Scientist: What is the target?

Colleague: An ABM domain-containing protein, possibly just one domain of it.

Scientist: Here is its sequence: MESARLDVLSGREEDFLAAFTEARPLIAVQPGFRSLELRRCLDEGRGSRFLLQVEWETLADHTEGFRRSAEYERWRTLLHPYYSPFPEVEHYGEPVLTA

And the starting design, a helical minibinder: SMFREQMRSARRHIARLERLLRRMERQARSRQQRRQARRLRRRFRRTKRRLRRLLRRIRQQGGASEQQEQLFWKYYFGLEDIQDDYYLYRRRNQ

Backbone model:
């Protein structure tokens, strides 16, 4: 699973969400893509922060496949100008515990 | 505009990345790690210089041509590429 905390430019959140909606097909067609969730922070004063979580079949499907694709270049062009600072992307394995 | 907003923000991205890469170089333990760190930092300095020169020219002109905006985004995403490579380096050397 790919996980990234996104700090979106203040006042640009609705523009970002509209751009994200347009960009969704670019990632959804990628080999190994399983699912994506974008969540907005509920804490007061942090409404410009989002959590992106993407499930990939393998780590390489993200880091070698999508990140080197033409679709990634368009994805980055549409979305990454909204981030300040650039996000740190982390990768997690399968759940070690569930309830 | 997004372009103008990110021109103003470019200093923050540069300053943050400079701190990360200085730490990386200080923390390198092997000759190979030091070489990788220096290569990445050299790439950063080149991108930073080009971006600052471009921003200075745009300021003097009172605006940017379409080509200058395209070049700005090229250097801007070049900084992000360097940050991605920094995190790749860190993962390999944990």
């Amino acid at each position: 699973m790919e996980s990234a905390r996104l700090d979106v430019l203040s006042g640009r959140e609705e523009d970002f969400l509209a751009a994200f909606t347009e960009a969704r097909p670019l990632i959804a067609v990628q080999p190994g893509f399983r699912s994506l969730e974008l969540r907005r922070c509920l804490d007061e004063g942090r409404g410009s922060r989002f959590l992106l979580q993407v499930e990939w079949e393998t780590l390489a499907d993200h880091t070698e496949g999508f990140r080197r694709s033409a679709e990634y270049e368009r994805w980055r062009t549409l979305l990454h100008p909204y981030y300040s600072p650039f996000p740190e992307v982390e990768h997690y394995g399968e759940p070690v515990l569930t309830a | 505009s997004m372009f103008r907003e990110q021109m103003r923000s470019a200093r923050r991205h540069i300053a943050r990345l400079e701190r990360l890469l200085r730490r990386m170089e200080r923390q390198a333990r092997s000759r190979q790690q030091r070489r990788q760190a220096r290569r990445l930092r050299r790439r950063f300095r080149r991108t930073k210089r080009r971006l600052r020169r471009l921003l200075r020219r745009i300021r003097q002109q009172g605006g940017a041509s379409e080509q200058q905006e395209q070049l700005f985004w090229k250097y801007y995403f070049g900084l992000e590429d360097i940050q991605d490579d920094y995190y790749l380096y860190r993962r390999r050397n944990q």

Where is the site?

Colleague: It centers on the target's stretch from His80 to Glu88, with Leu9, Ser10 and Arg12 in a neighboring loop and Arg67 and Arg76 on helices. The binder meets it with its first and third helices. Every structure and effect here is a model's prediction, with no binding measurements behind it.

Scientist: Starting with that binder as the incumbent, what about proline in place of Glu80 and histidine in place of Arg91?

Colleague: Computed binding goes down. Glu80 hydrogen-bonds to target His80 and lies against target Phe86; proline keeps only the Phe86 contact and may strain the helix. Position 91 hardly reaches the target either way, so proline is the likelier cause.

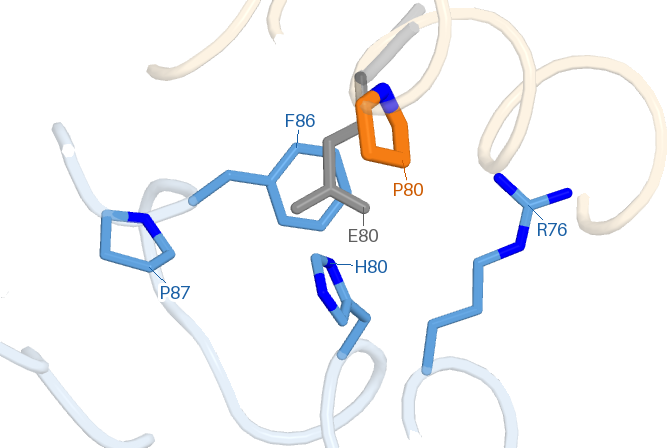
Proline in place of Glu80 near target His80 and Phe86, with the old side chain gray, the new one orange and target residues blue. Throughout, dashed lines are the polar contacts of just the one model drawn; only those that persist from model to model count as bonds in the text.

Scientist: Arginine in place of Glu5, glutamate in place of Met24 and phenylalanine in place of Tyr87?

Colleague: Predicted affinity increases, making this the incumbent. Position 5 stays against target Leu9 but trades a salt bridge with target Arg12 for a hydrogen bond to the target's Ser10 backbone. Phe87 rests on target Glu88 as tyrosine did, and position 24 is off the interface. Binder Gln6 also gains a bond to the target's Tyr83 backbone. No single mutation can take the credit.

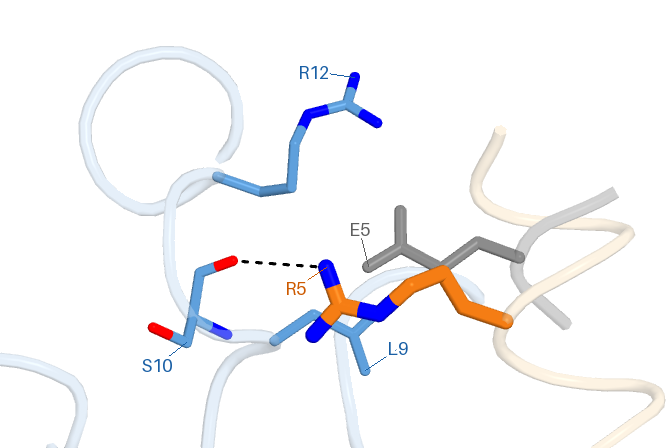
Arginine in place of Glu5, beside target Leu9, Ser10 and Arg12.

Scientist: Isoleucine in place of Leu55, with lysine in place of Gln70?

Colleague: Computed binding holds steady, so the incumbent stays. Neither position has a lasting target contact, before or after.

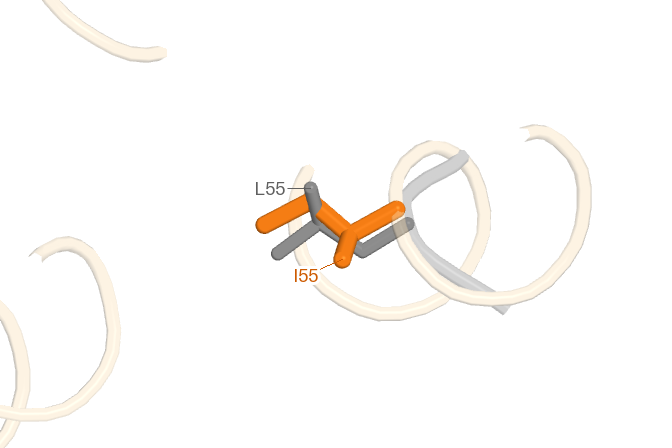
Isoleucine in place of Leu55, with no target residue close enough to draw.

Scientist: And lysine in place of Arg50, with alanine in place of Gly78?

Colleague: Predicted affinity is about the same. Both lie outside the interface. Binder Tyr76 picks up a hydrogen bond to the target's Tyr83 backbone, without evident benefit.

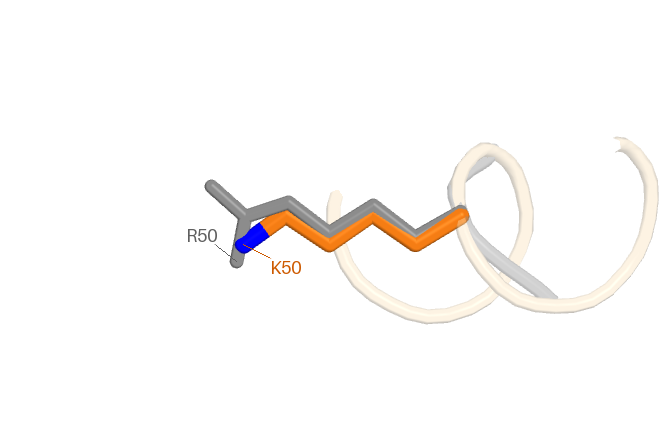
Lysine in place of Arg50, with no target residue within drawing range.

Scientist: What about alanine in place of Phe77 and methionine in place of Glu80?

Colleague: The design is far less likely to bind, by the model, which finds no reliable placement for it. In the incumbent, Phe77 covers target Arg76 and Pro81, while Glu80 forms a salt bridge with that arginine and a hydrogen bond with target His80. Removing both the ring and the charge plausibly dismantles the interface's center.

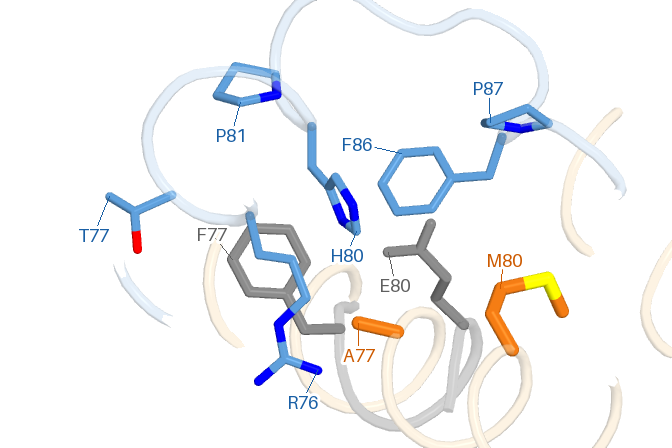
Alanine in place of Phe77 and methionine in place of Glu80, near target Arg76, His80, Pro81 and Phe86.

Scientist: Histidine in place of Tyr76 and aspartate in place of Leu88?

Colleague: This pair is predicted to strengthen binding and becomes the incumbent. Histidine keeps tyrosine's contact with target Phe86. Leu88 only grazed target Thr63, whereas aspartate forms a salt bridge with target Arg67, and binder Arg91 now reaches target Leu59. The charge pairing is an appealing explanation, though it isn't isolated.

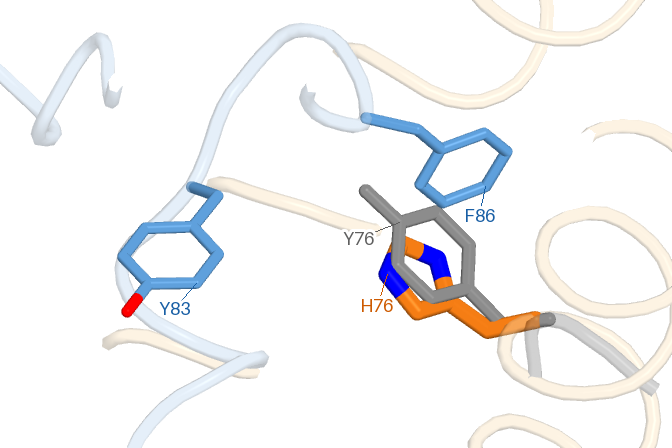
Histidine in place of Tyr76, with target Tyr83 and Phe86.

Scientist: Isoleucine in place of Trp73 and methionine in place of His76?

Colleague: Predicted affinity decreases. Methionine still meets target Phe86, but isoleucine loses tryptophan's contact with target Pro81. Binder Gln6 and His13 also lose hydrogen bonds to target Tyr83 and Ser84, so the cause may be spread out.

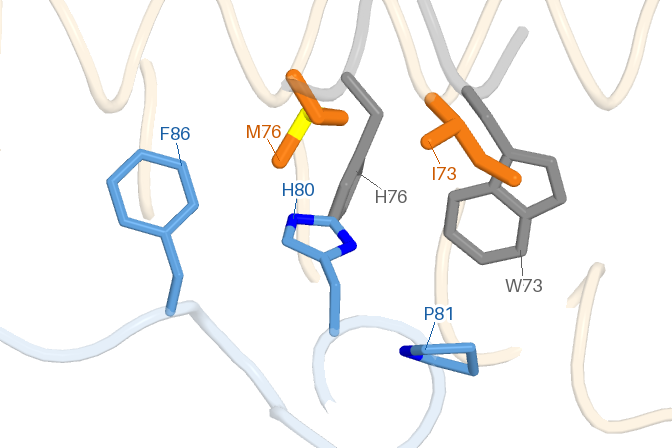
Isoleucine in place of Trp73 and methionine in place of His76, near target His80, Pro81 and Phe86.

Scientist: Lysine in place of Arg5, tyrosine in place of Gln6 and glutamate in place of Gln83?

Colleague: Computed binding is essentially unchanged. Lysine drops the bond to target Ser10, tyrosine keeps the backbone bond to target Pro81 but not Tyr83, and glutamate lets go of target Pro87. The binder shifts, bringing its Ser9 and Phe72 against target Phe86, which may compensate.

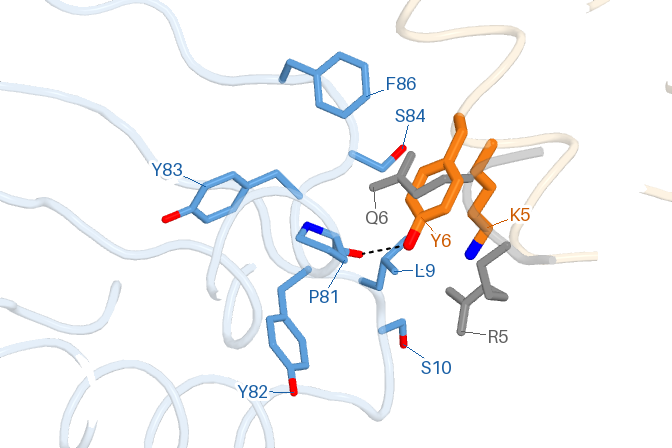
Lysine in place of Arg5 and tyrosine in place of Gln6, near target Leu9, Ser10, Pro81 and Tyr83.

Scientist: Glutamate in place of His76, with tyrosine in place of Leu79?

Colleague: The model sees little difference in binding. Glutamate still touches target Phe86, while tyrosine loses leucine's contact with it. Binder Ser9 takes over from His13 in bonding to target Ser84. Leucine's contact appears dispensable.

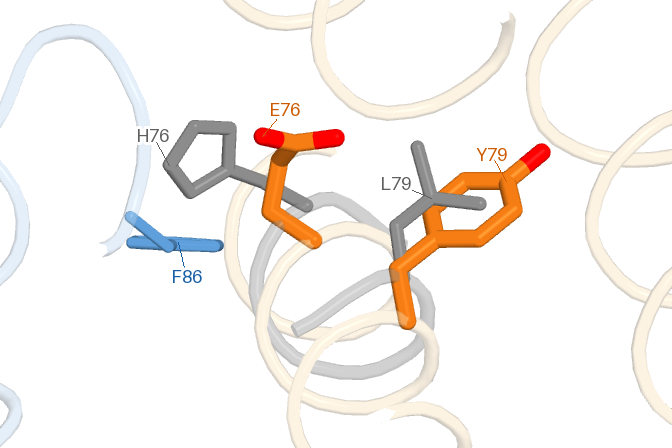
Glutamate in place of His76 and tyrosine in place of Leu79, with target Phe86.

Scientist: Glutamate in place of Gln6, isoleucine in place of Leu79 and alanine in place of Phe87?

Colleague: Expect a much weaker binder; the model cannot settle on how it docks. Gln6 bonds to the target backbone at Pro81 and Tyr83, and glutamate lacks its hydrogen-bond donor. Alanine also removes the ring resting on target Glu88. Either could matter, and isoleucine at the Phe86 contact isn't ruled out.

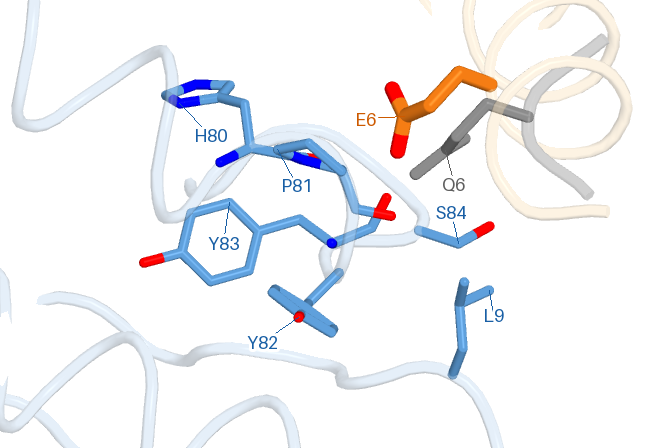
Glutamate in place of Gln6, near target Pro81, Tyr82 and Tyr83.

Scientist: Glutamine in place of Phe77 and glutamate in place of Asp84?

Colleague: These are predicted to weaken binding. Yet glutamine still lies along target Arg76, and the longer glutamate makes a salt bridge with target Arg67, which aspartate only brushed. Binder His13 and His76 lose contacts along target Ser84 to Phe86. Perhaps the new bridge cannot repay those losses and the missing ring.

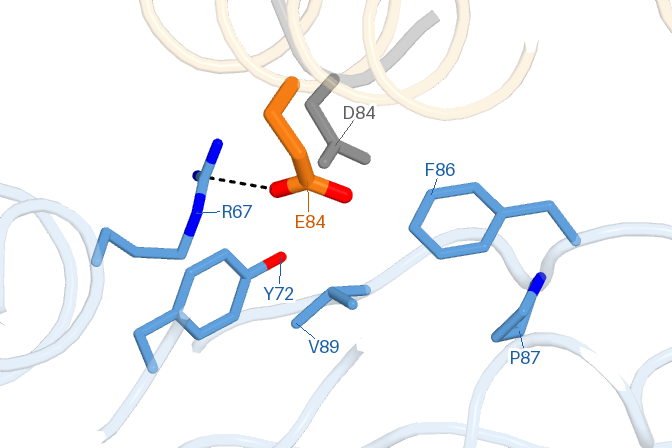
Glutamate in place of Asp84, near target Arg67 and Tyr72.

Scientist: Valine in place of Asp81, with histidine in place of Asp88?

Colleague: Computed binding goes down sharply. The aspartates' salt bridges to target Arg76 and Arg67 vanish, as does binder Glu80's bridge to target Arg76. Both replacements make only glancing contact. Those arginines seem to need acidic partners.

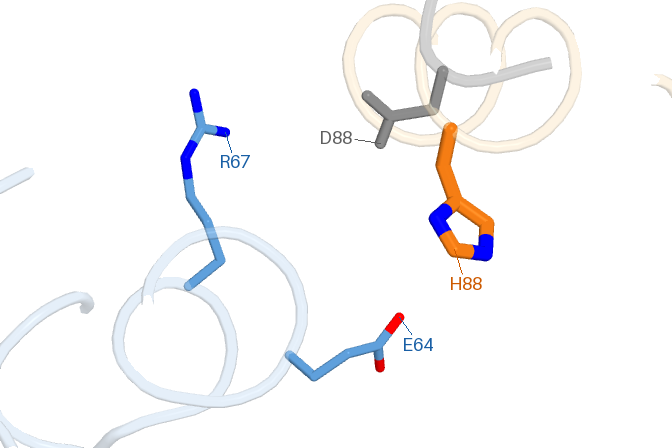
Histidine in place of Asp88, with target Glu64 and Arg67.

Scientist: Serine in place of Trp73, valine in place of Leu79 and glutamine in place of Arg91?

Colleague: Predicted affinity stays roughly level. Serine and valine give up target Pro81 and Phe86, while glutamine keeps the hydrogen bond to target His91 but leaves target Leu59. The contacts don't explain this tolerance, but it means losing Trp73 need not account for the earlier drop with isoleucine.

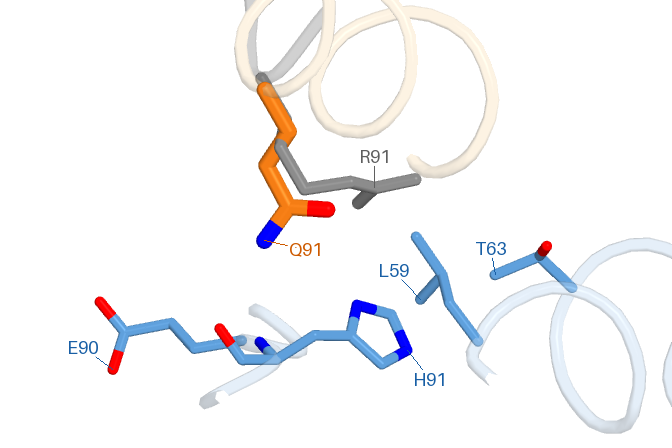
Glutamine in place of Arg91, near target Leu59 and His91.

Scientist: Arginine in place of Phe87 and tyrosine in place of Arg91?

Colleague: Binding is expected to be comparable, and the incumbent stands. Arginine keeps the contact with target Glu88 and adds a salt bridge. Tyrosine sits against target His91 but loses the hydrogen bond and the reach to target Leu59. Gain and loss may cancel.

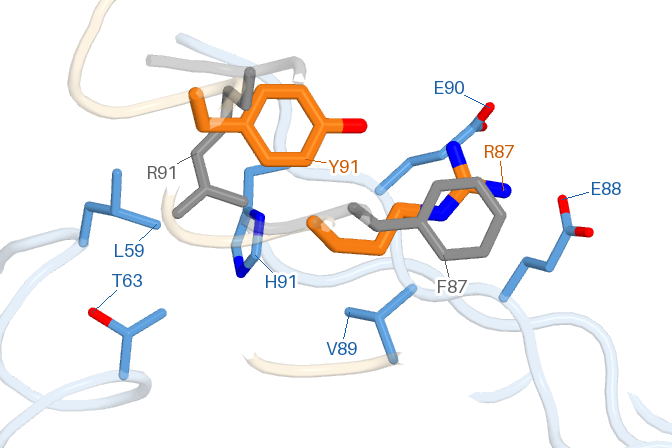
Arginine in place of Phe87 and tyrosine in place of Arg91, near target Leu59, Glu88 and His91.

Scientist: Lysine in place of Gln6, with glutamate in place of Gln83?

Colleague: That is less likely to bind, by the model. Lysine keeps the backbone bond to target Tyr83 but not Pro81. Glutamate touches target Phe86 but loses the bond to target Pro87, and binder His13 comes away from that loop. Glutamate was tolerated in the earlier design whose pose shifted, so context seems to matter.

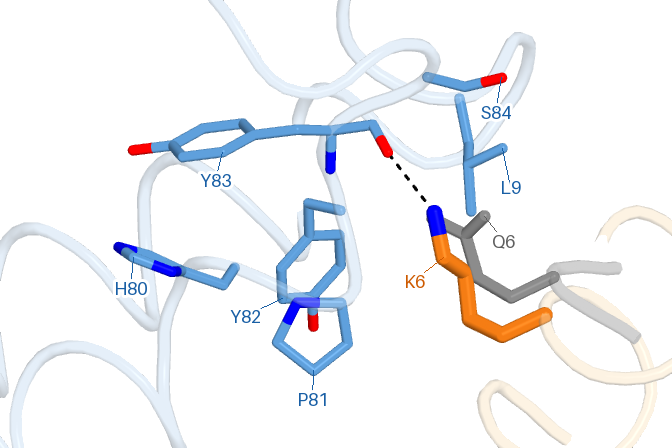
Lysine in place of Gln6, near target Pro81 and Tyr83.

Scientist: Glutamate in place of Arg39 and lysine in place of His76?

Colleague: Predicted affinity increases greatly, and this is the new incumbent. The mutated residues' contacts don't explain it: position 39 has none, and lysine merely skims target Phe86, where histidine sat closely. Elsewhere, binder Arg5 and Ser9 gain hydrogen bonds to target Ser10 and Ser84, and binder Trp73 reaches target His80, though contacts with target Pro85 go. The effect may be indirect.

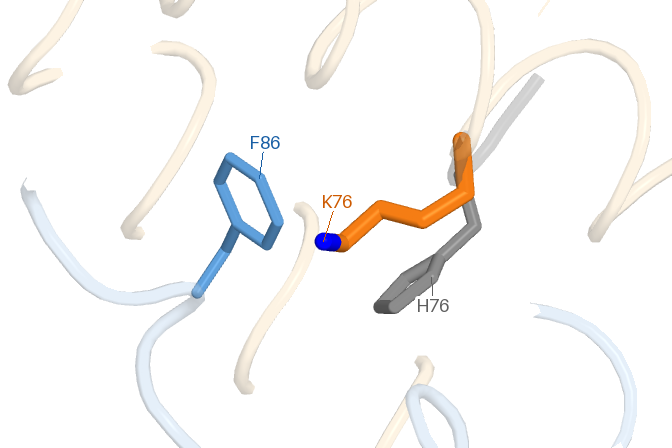
Lysine in place of His76, with target Phe86.

Scientist: Glutamate in place of Phe77, arginine in place of Gln83 and serine in place of Arg91?

Colleague: Computed binding plunges, and no dependable docking remains. The incumbent's Phe77 lies against target Arg76 and His80, its Gln83 holds target Phe86 and Pro87, and its Arg91 meets target Leu59 and His91. An acid near the target's arginine doesn't rescue the design, though the blame can't be divided.

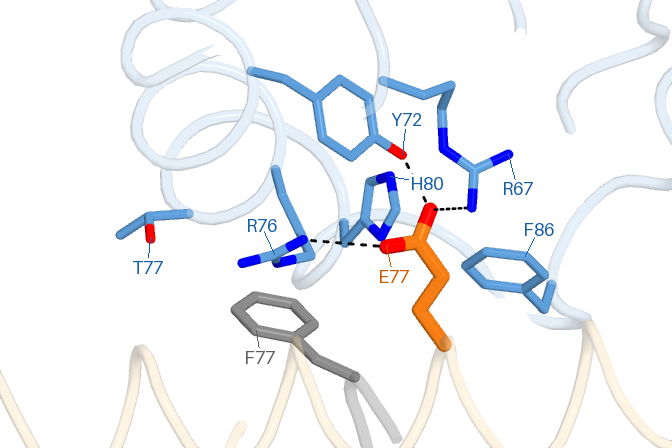
Glutamate in place of Phe77, near target Arg76 and His80.

Scientist: Lysine in place of Phe77 and histidine in place of Gln83?

Colleague: This is expected to be a far weaker binder. Histidine preserves glutamine's contacts with target Phe86 and Pro87, but lysine puts a positive charge beside target Arg76 and abandons target His80. Repulsion and lost packing are the likely causes.

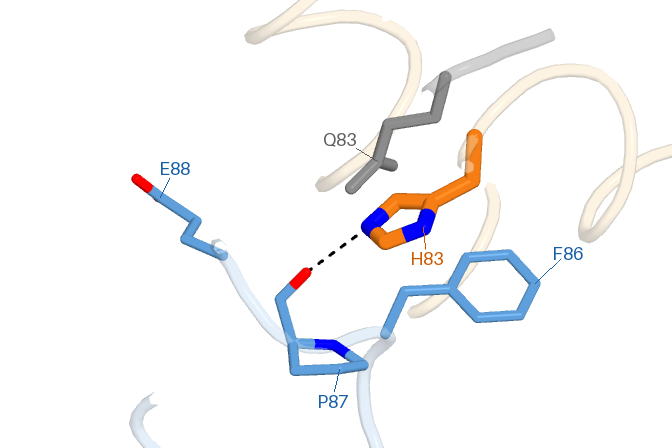
Histidine in place of Gln83, with target Phe86, Pro87 and Glu88.

Scientist: Which design is best overall?

Colleague: The incumbent carrying Arg5, Glu24, Glu39, Lys76, Phe87 and Asp88. It is predicted to bind far better than the start, with a confidently modelled interface.

Its sequence is: SMFRRQMRSARRHIARLERLLRREERQARSRQQRRQARELRRRFRRTKRRLRRLLRRIRQQGGASEQQEQLFWKYKFGLEDIQDDYFDYRRRNQ

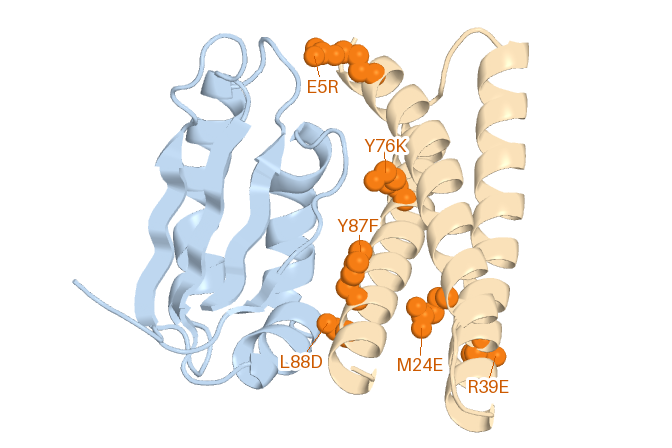
The final complex, with the target pale blue, the binder pale orange and side chains that differ from the start as orange spheres.

Scientist: So what does this target want from a binder?

Colleague: The predictions favor acidic side chains along the third helix: Asp81 facing target Arg76, Asp84 and Asp88 facing target Arg67, and Glu80 bonding to target His80. Beside them they favor the ring of binder Phe77, since every design replacing it loses predicted affinity, albeit always alongside other mutations.

On the first helix, Met2 supplies a nonpolar contact with target Leu9 and Pro81, and Arg5 bonds to target Ser10. Binder Gln6 and Gln83 offer neutral hydrogen-bond donors to the target's backbone. Position 87 seems to suit a large side chain against target Glu88, while 73, 79 and 91 look more forgiving. The best design has lysine at 76, so close packing on target Phe86 seems unnecessary there.

The predictions argue against stripping the acids, putting proline at binder position 80, placing a positive charge beside target Arg76 or charging binder position 6.